# Substitutions in a minibinder against a YqcC-like domain-containing protein

The target is a YqcC-like domain-containing protein from Alteromonadales.

Target sequence: MAELLQQLETELKNQNLWQTEQPNEQALASTLPFCVDTLSMAQWLQFVFLPIMQDLIEQRRELPEAIAISPMAEEVYRHELTQRAPLIQILRTIDVC

Starting binder sequence: PLREAYRILAEYEGKLRAIENNPDSELLYGTLSELENRLKEAKVRQGISDEDFHLFVFIPAFPIVMYFYERHLALQ

This is the structural model for those sequences.
Amino acid sequence: MAELLQQLETELKNQNLWQTEQPNEQALASTLPFCVDTLSMAQWLQFVFLPIMQDLIEQRRELPEAIAISPMAEEVYRHELTQRAPLIQILRTIDVC
Amino acid sequence: PLREAYRILAEYEGKLRAIENNPDSELLYGTLSELENRLKEAKVRQGISDEDFHLFVFIPAFPIVMYFYERHLALQ
Repeated sequence: MAELLQQLETELKNQNLWQTEQPNEQALASTLPFCVDTLSMAQWLQFVFLPIMQDLIEQRRELPEAIAISPMAEEVYRHELTQRAPLIQILRTIDVC
Repeated sequence: PLREAYRILAEYEGKLRAIENNPDSELLYGTLSELENRLKEAKVRQGISDEDFHLFVFIPAFPIVMYFYERHLALQ
């Protein structure tokens, strides 16, 4: 898992989806459930998923089960699948790990 | 302690899949709001800490919810 998370970070950077500024408080105060209208998948991966998974691995804690990230990624990038294929493949590998 | 939350999430994944081709935004947003409320109620009833809820409920829920939200946008 740890190697896959590093590959995910590298690929987010390669595809220019990695941002230096944290999402603002308005994005986290969305009126829709789960912040789906204000927090992008790339932002969720960078600011929520990666930090949490890396922290759990460092603490040798149990990882969340039944994560299905690649189906979401295929829908988010449905118009750019060729360009996003390397990123989506990393997410598919994470999903079965 | 997380058993009820995962049961609720599985229940609502089924509900979201049943309406995935319906373009009615009020139906989708209402279903998502019900899911959020049900998970919050389960958090309190089962004594799930804020940290464990975030790590083990919100994290797995987000990809599921975002998948159906993105499919809904595609119907618009």

Nothing here is measured in a lab: the structures are predicted, and each effect is judged from the computed interface.

## Trial 1: L35M

Problem: What happens when L35, in the binder's second helix, becomes methionine?

Solution: Predicted affinity stays about the same. Both side chains lie against target F34, so a flexible hydrophobic chain seems able to stand in for a branched one. The starting design remains the parent, the best design so far and the basis for the next trial.

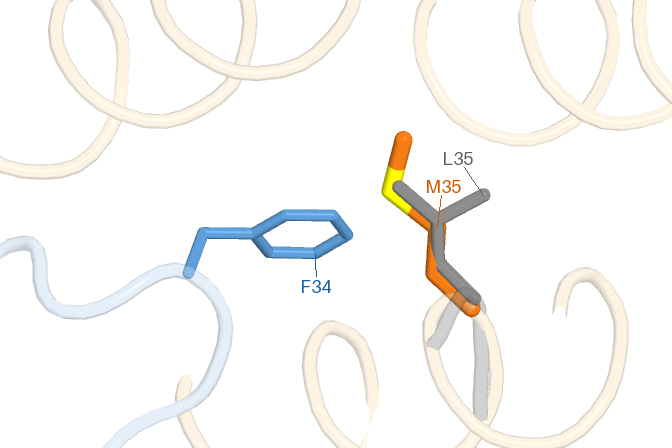
Binder substitution L35M beside target F34, with the old side chain in gray, the new one in orange and the target in blue. Here and below, any dashes link polar atoms that lie close in one sampled model; some don't hold up in repeat predictions, and the text doesn't count them.

## Trial 2: Y67R

Problem: How does the binder fare with arginine replacing Y67 in its third helix?

Solution: The modelled interaction is essentially unchanged, and the parent stays. Tyrosine touches target P71, M72 and E75, while arginine keeps P71 and M72, probably through its long hydrocarbon stem. Binder M66 also leaves target V36, and binder E70 loses its salt bridge to target R78, at no evident net cost.

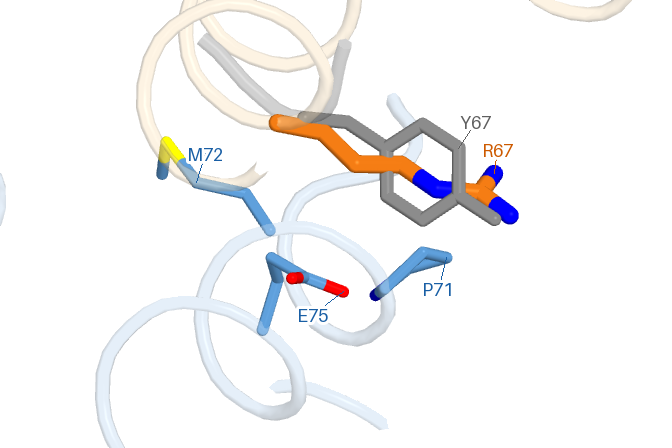
Y67R with target P71, M72 and E75.

## Trial 3: F58Q

Problem: What follows from exchanging aromatic F58, in the binder's third helix, for polar glutamine?

Solution: Predicted affinity increases, and F58Q is carried forward. Phenylalanine rests on target F34, whereas glutamine has no steady partner. Elsewhere, binder L55 gains contact with target L56, and binder L39 eases away from target F34. Removing the bulky ring may let the helix settle differently, but the contacts do not clearly explain the gain.

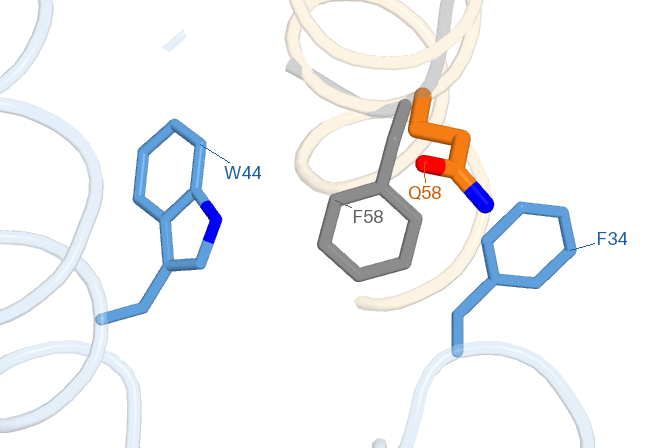
F58Q with target F34 and W44.

## Trial 4: F62L

Problem: What is the effect of leucine in place of F62 in the binder's third helix?

Solution: The modelled interaction gets weaker, so the parent keeps F62. The ring reaches target W44 and M72, but leucine reaches only W44. Binder L55, I59 and E70 also lose their respective contacts with target L56, W44 and E75. Gains at target F34, from binder E36 and L39, do not compensate. Leucine may be too short to fill this site.

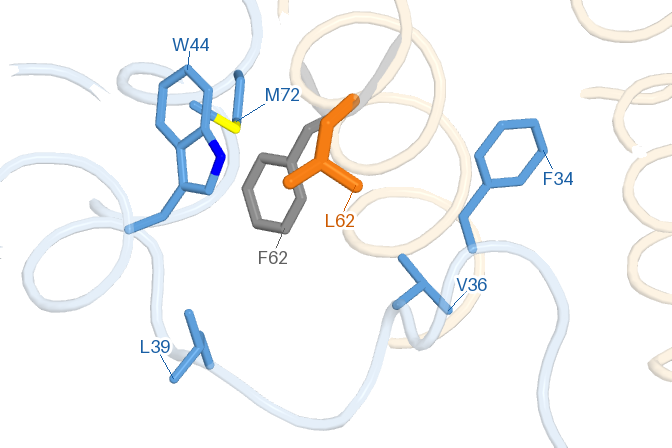
F62L among target F34, V36, L39, W44 and M72.

## Trial 5: V65D

Problem: V65 in the binder's third helix becomes aspartate. How does the interface respond?

Solution: The modelled interface deteriorates sharply, and the substitution is dropped. Valine nestles against target F34 and V36, in a loop. With aspartate, the binder can no longer be placed reliably on the target. A likely reason is the cost of stripping water from a charged group between hydrophobic side chains.

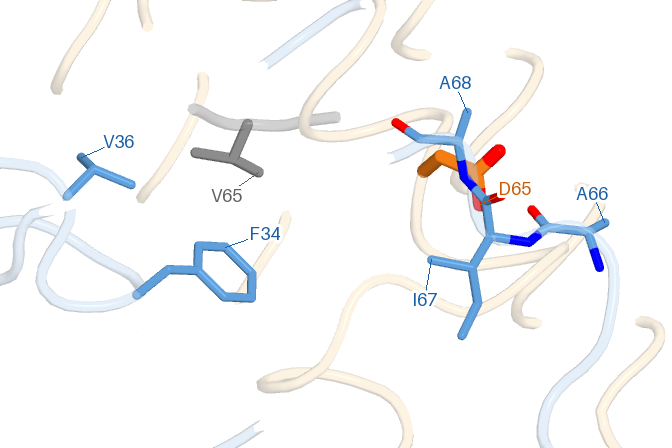
V65D laid onto the parent's pose, with target F34, V36, A66, I67 and A68.

## Trial 6: Y69R

Problem: What does arginine do in place of Y69, late in the binder's third helix?

Solution: Predicted affinity holds level, and the parent is retained. Tyrosine contacts target V36 and D37. Arginine keeps V36 but forms no salt bridge with D37, despite their opposite charges. Nearby, binder L39 and Q58 meet target F34 as binder L35 leaves it, and binder F62 picks up target C35. These shifts appear to balance out.

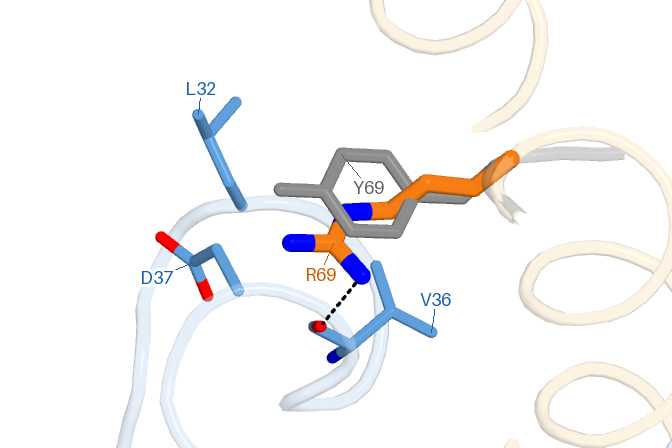
Y69R near target L32, V36 and D37.

## Trial 7: L39V

Problem: How does the design respond to valine at L39 in the binder's second helix?

Solution: The substitution is expected to reduce affinity greatly and is discarded. In the parent, leucine only grazes target F34, yet the valine variant has no dependable binding position. So faint a contact does not explain the loss. Valine is shorter and less suited to helices, so it may disturb the binder's own fold.

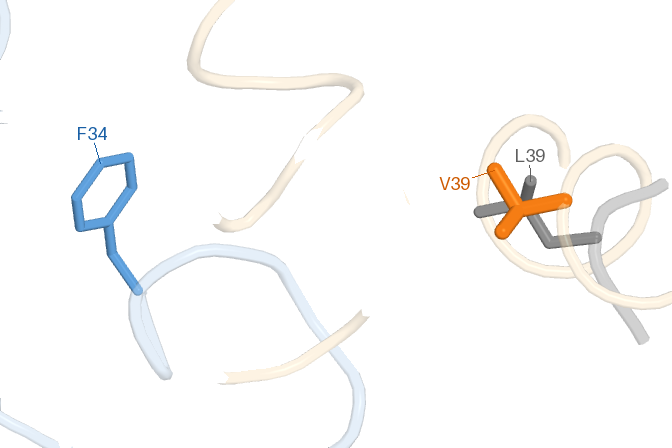
L39V next to target F34.

## Trial 8: F62W

Problem: What happens when binder F62 becomes the larger aromatic tryptophan?

Solution: The modelled interaction is about as strong as before, so F62 stays. Tryptophan preserves the contacts with target W44 and M72, extends to target F34 and M41, and forms a hydrogen bond to the F34 backbone. The site seems to have room for a larger ring, but added contacts need not raise predicted affinity.

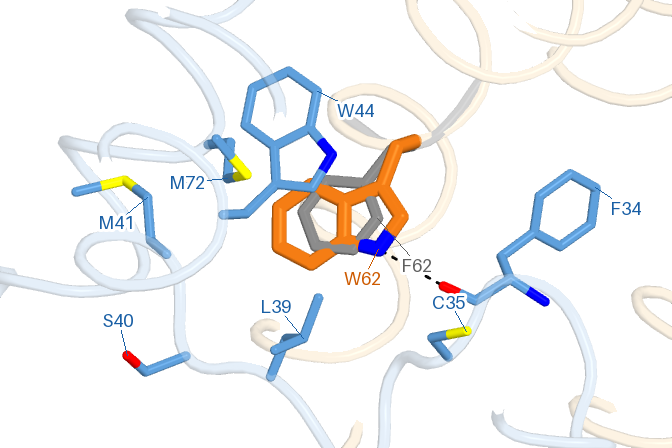
F62W with target residues including F34, M41, W44 and M72.

## Trial 9: R71Y

Problem: R71, near the end of the binder's third helix, becomes tyrosine. What is the result?

Solution: Predicted affinity decreases steeply, and the parent keeps R71. Arginine both lies along target E75 and forms a salt bridge with it. Tyrosine still touches E75 but has no positive charge to offer, which suggests that the charge pairing is what matters here.

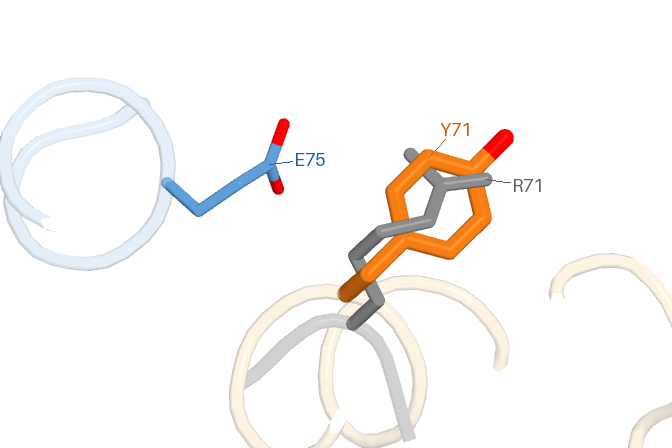
R71Y beside target E75.

## Trial 10: E70I

Problem: What comes of replacing acidic E70, in the binder's third helix, with hydrophobic isoleucine?

Solution: Little change in affinity is expected, and the parent stands. Isoleucine keeps the glutamate's contacts with target E75 and V76 but gives up the salt bridge to target R78. That bridge appears dispensable, unlike the one formed by neighbouring binder R71.

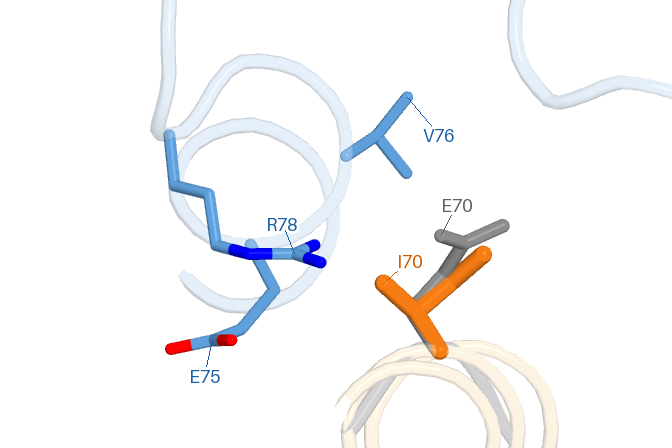
E70I with target E75, V76 and R78.

## Trial 11: Y67I

Problem: How does isoleucine compare with tyrosine at binder position 67?

Solution: The modelled interaction gets much weaker, so Y67 remains. Isoleucine holds on to target P71 and M72 but loses E75, and binder E70 parts from target E75 and R78. Y67R, on an earlier parent, shares most of these losses without harm, so the contacts explain little. A short side chain branched near the backbone may cover this surface, or support the helix, less well than tyrosine or arginine.

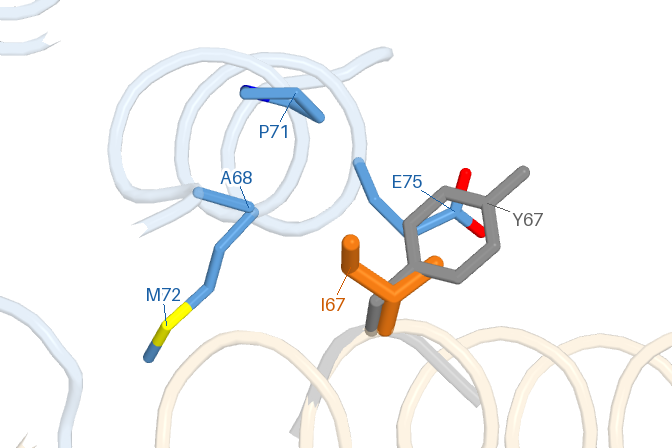
Y67I with target A68, P71, M72 and E75.

## Trial 12: L55I

Problem: What is the effect of turning L55, early in the binder's third helix, into its isomer isoleucine?

Solution: The modelled interface improves, and the parent becomes L55I/F58Q. Leucine sits against I52 and L56 on a target helix, whereas isoleucine touches target L56 and the loop residue P64. Size and hydrophobicity are nearly equal, so the gain probably comes from a shape that fits better between helix and loop.

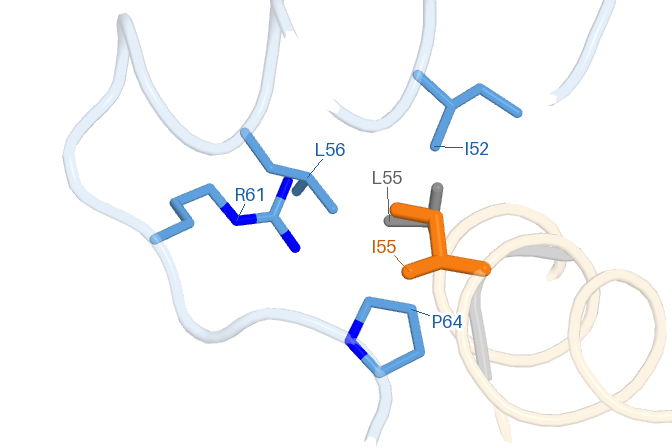
L55I among target I52, L56, R61 and P64.

## Trial 13: L32R

Problem: How does the design fare with arginine at L32 in the binder's second helix?

Solution: Predicted affinity decreases by a wide margin, and the substitution is set aside. Leucine leans on the ring of target P33, while the arginine variant yields no trustworthy arrangement of the complex. A charged group is plausibly a poor match for this nonpolar spot.

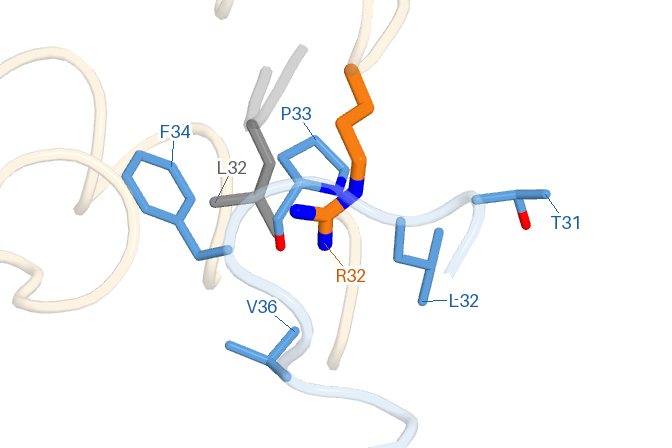
L32R laid onto the parent's pose, with target T31, L32, P33, F34 and V36.

## Trial 14: Y69Q

Problem: What happens when glutamine takes the place of binder Y69?

Solution: The modelled interface is neither better nor worse, and the parent is kept. Tyrosine's contacts with target V36 and D37 dwindle to a light brush with V36, while binder F62 gains target C35 and binder P63 gains target A68. Together with Y69R, this suggests that the position does not need an aromatic ring.

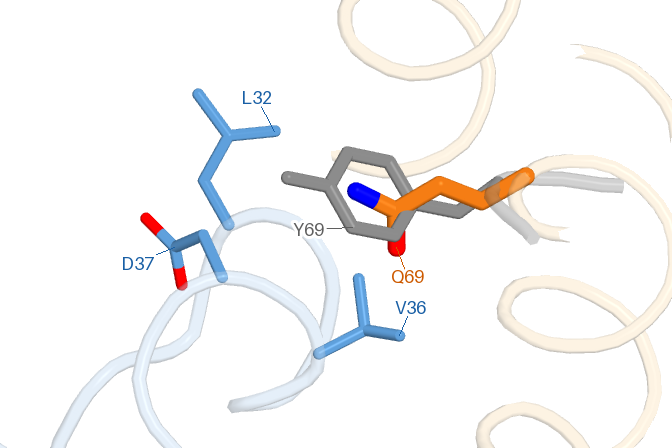
Y69Q near target L32, V36 and D37.

## Trial 15: L32F

Problem: What does phenylalanine do in place of binder L32?

Solution: Affinity is expected to remain similar, so the parent keeps leucine. The ring rests on target P33 just as leucine does, and binder Y69 gains a contact with target L32. Set beside L32R, this implies that nonpolar character matters more here than exact shape.

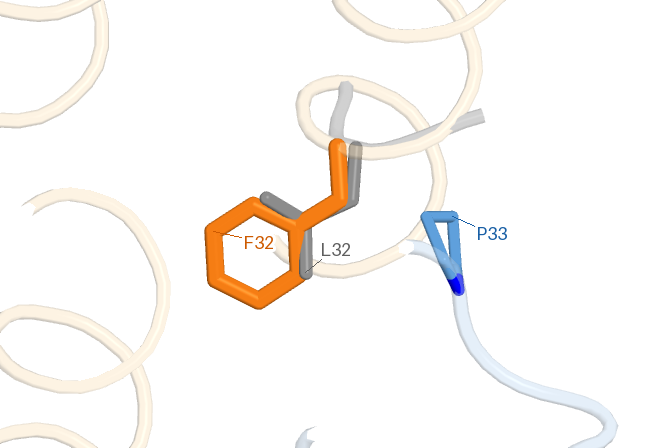
L32F beside target P33.

## Trial 16: F62K

Problem: Binder F62 becomes positively charged lysine. How does the interface respond?

Solution: The modelled interaction holds steady, and the parent is unchanged. Lysine keeps target W44, loses M72 and forms hydrogen bonds to the backbone of target F34 and C35. Binder E36 also bonds to the target F34 backbone, while binder V65 leaves target V36. Since F62L also loses M72 and fares worse, lysine's own hydrogen bonds may be what compensates.

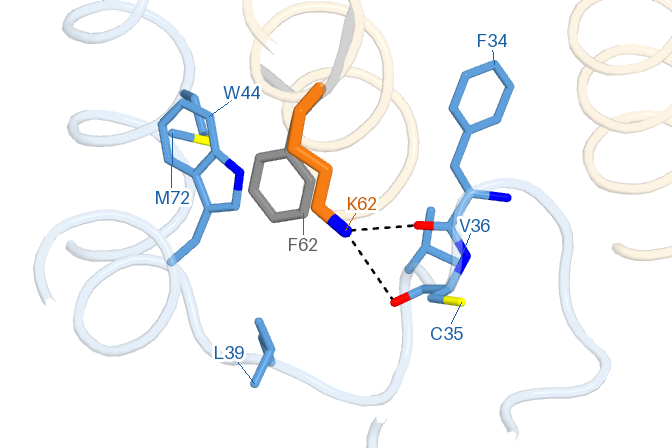
F62K among target F34, C35, V36, L39, W44 and M72.

## Trial 17: E70D

Problem: What follows from shortening binder E70 to aspartate?

Solution: Predicted affinity hardly moves, and E70 stays. In this parent, glutamate touches target E75 and V76 without bridging to target R78. Aspartate keeps those contacts and forms the salt bridge, but also brings its negative charge close to that of E75. Attraction and repulsion may cancel.

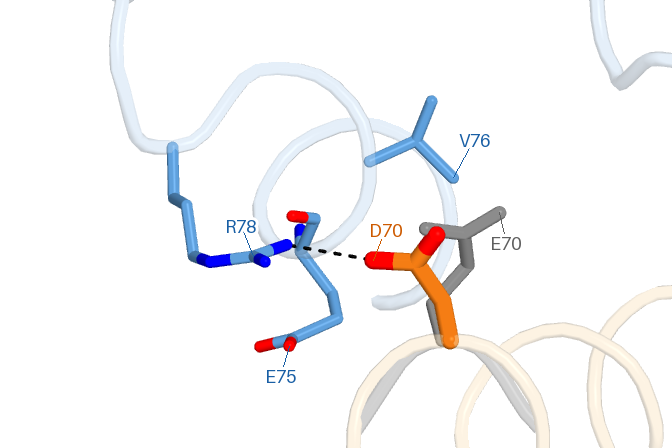
E70D with target E75, V76 and R78.

## Trial 18: P60V

Problem: What is the result of replacing P60, within the binder's third helix, with valine?

Solution: The substitution is expected to enhance affinity, and the parent becomes L55I/F58Q/P60V. Proline only skims target P64 and I67, and valine is similarly light on target P64, E65 and A66. The larger changes lie elsewhere. Binder Y6 and E36 gain hydrogen bonds to the backbone of target E65 and F34, respectively, and binder V57 meets F34. Meanwhile, binder E36, H54 and F56 lose their respective contacts with target P33, I52 and E62. Proline cannot donate a backbone hydrogen bond, so replacing it may make the helix more regular and reseat the binder.

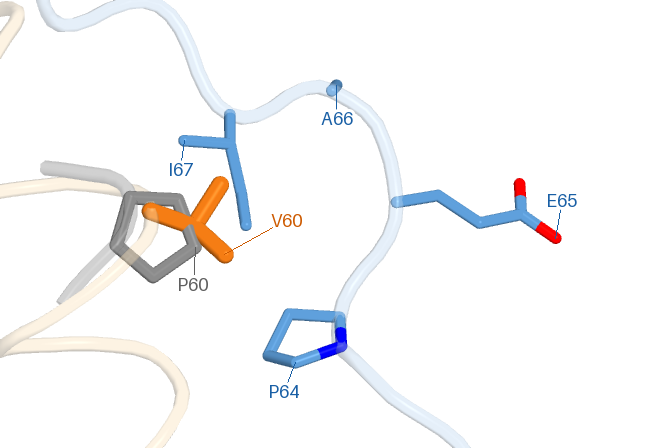
P60V alongside target P64, E65, A66 and I67.

## Trial 19: E70D

Problem: With V60 now in the parent, what does aspartate do in place of binder E70?

Solution: Once more, predicted affinity is about the same, and the substitution is not adopted. Aspartate retains target E75 and V76 and adds a salt bridge to target R78, while sitting near the like charge of E75. The same trade-off appears to apply.

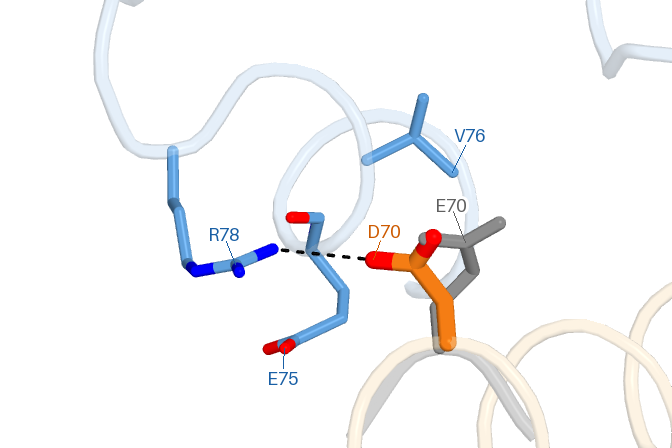
E70D shown with target E75, V76 and R78.

## The L55I/F58Q/P60V design

The best design overall carries L55I/F58Q/P60V, and its predicted affinity is far higher than that of the start. In its confidently modelled interface, binder I55 touches target I52 and L56, while binder Q58 now contacts target V48 and makes a backbone hydrogen bond with target W44.

Final sequence: PLREAYRILAEYEGKLRAIENNPDSELLYGTLSELENRLKEAKVRQGISDEDFHIFVQIVAFPIVMYFYERHLALQ

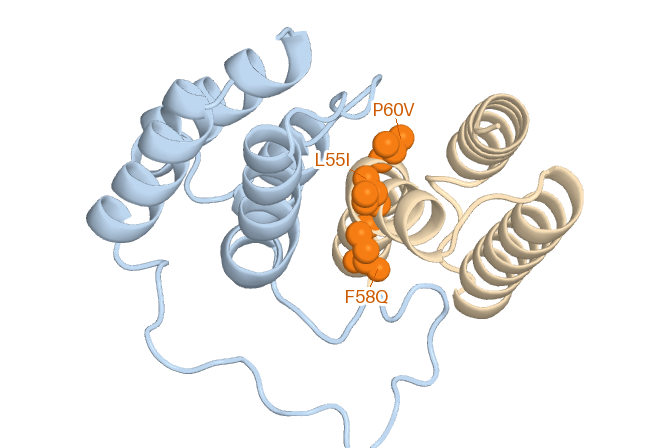
The whole final complex, with the target in pale blue, the binder in pale orange and the side chains of L55I/F58Q/P60V as orange spheres.

## What this target wants from a binder

The predictions favor nonpolar side chains around the target loop bearing P33, F34 and V36. On the binder, that means leucine or phenylalanine at 32, leucine or methionine at 35, leucine at 39 and valine at 65.

Facing the target helix that holds W44, I52 and L56, they favor isoleucine at binder position 55 and glutamine over phenylalanine at 58, with valine over proline nearby at 60. Position 62 accepts an aromatic ring that reaches target M72 or a lysine that bonds to the target backbone. Binder I59 and P63 add hydrophobic contacts, and binder E51 and D52 pair with target R61, although no trial tests them.

Near target P71, M72 and E75, the predictions favor tyrosine or arginine at binder position 67 and a salt-bridging arginine at 71. Positions 69 and 70 tolerate every substitution tried.

The changes to avoid, by these predictions, are adding charge at binder positions 32 or 65, removing it at 71, and using shorter branched side chains at 39, 62 or 67.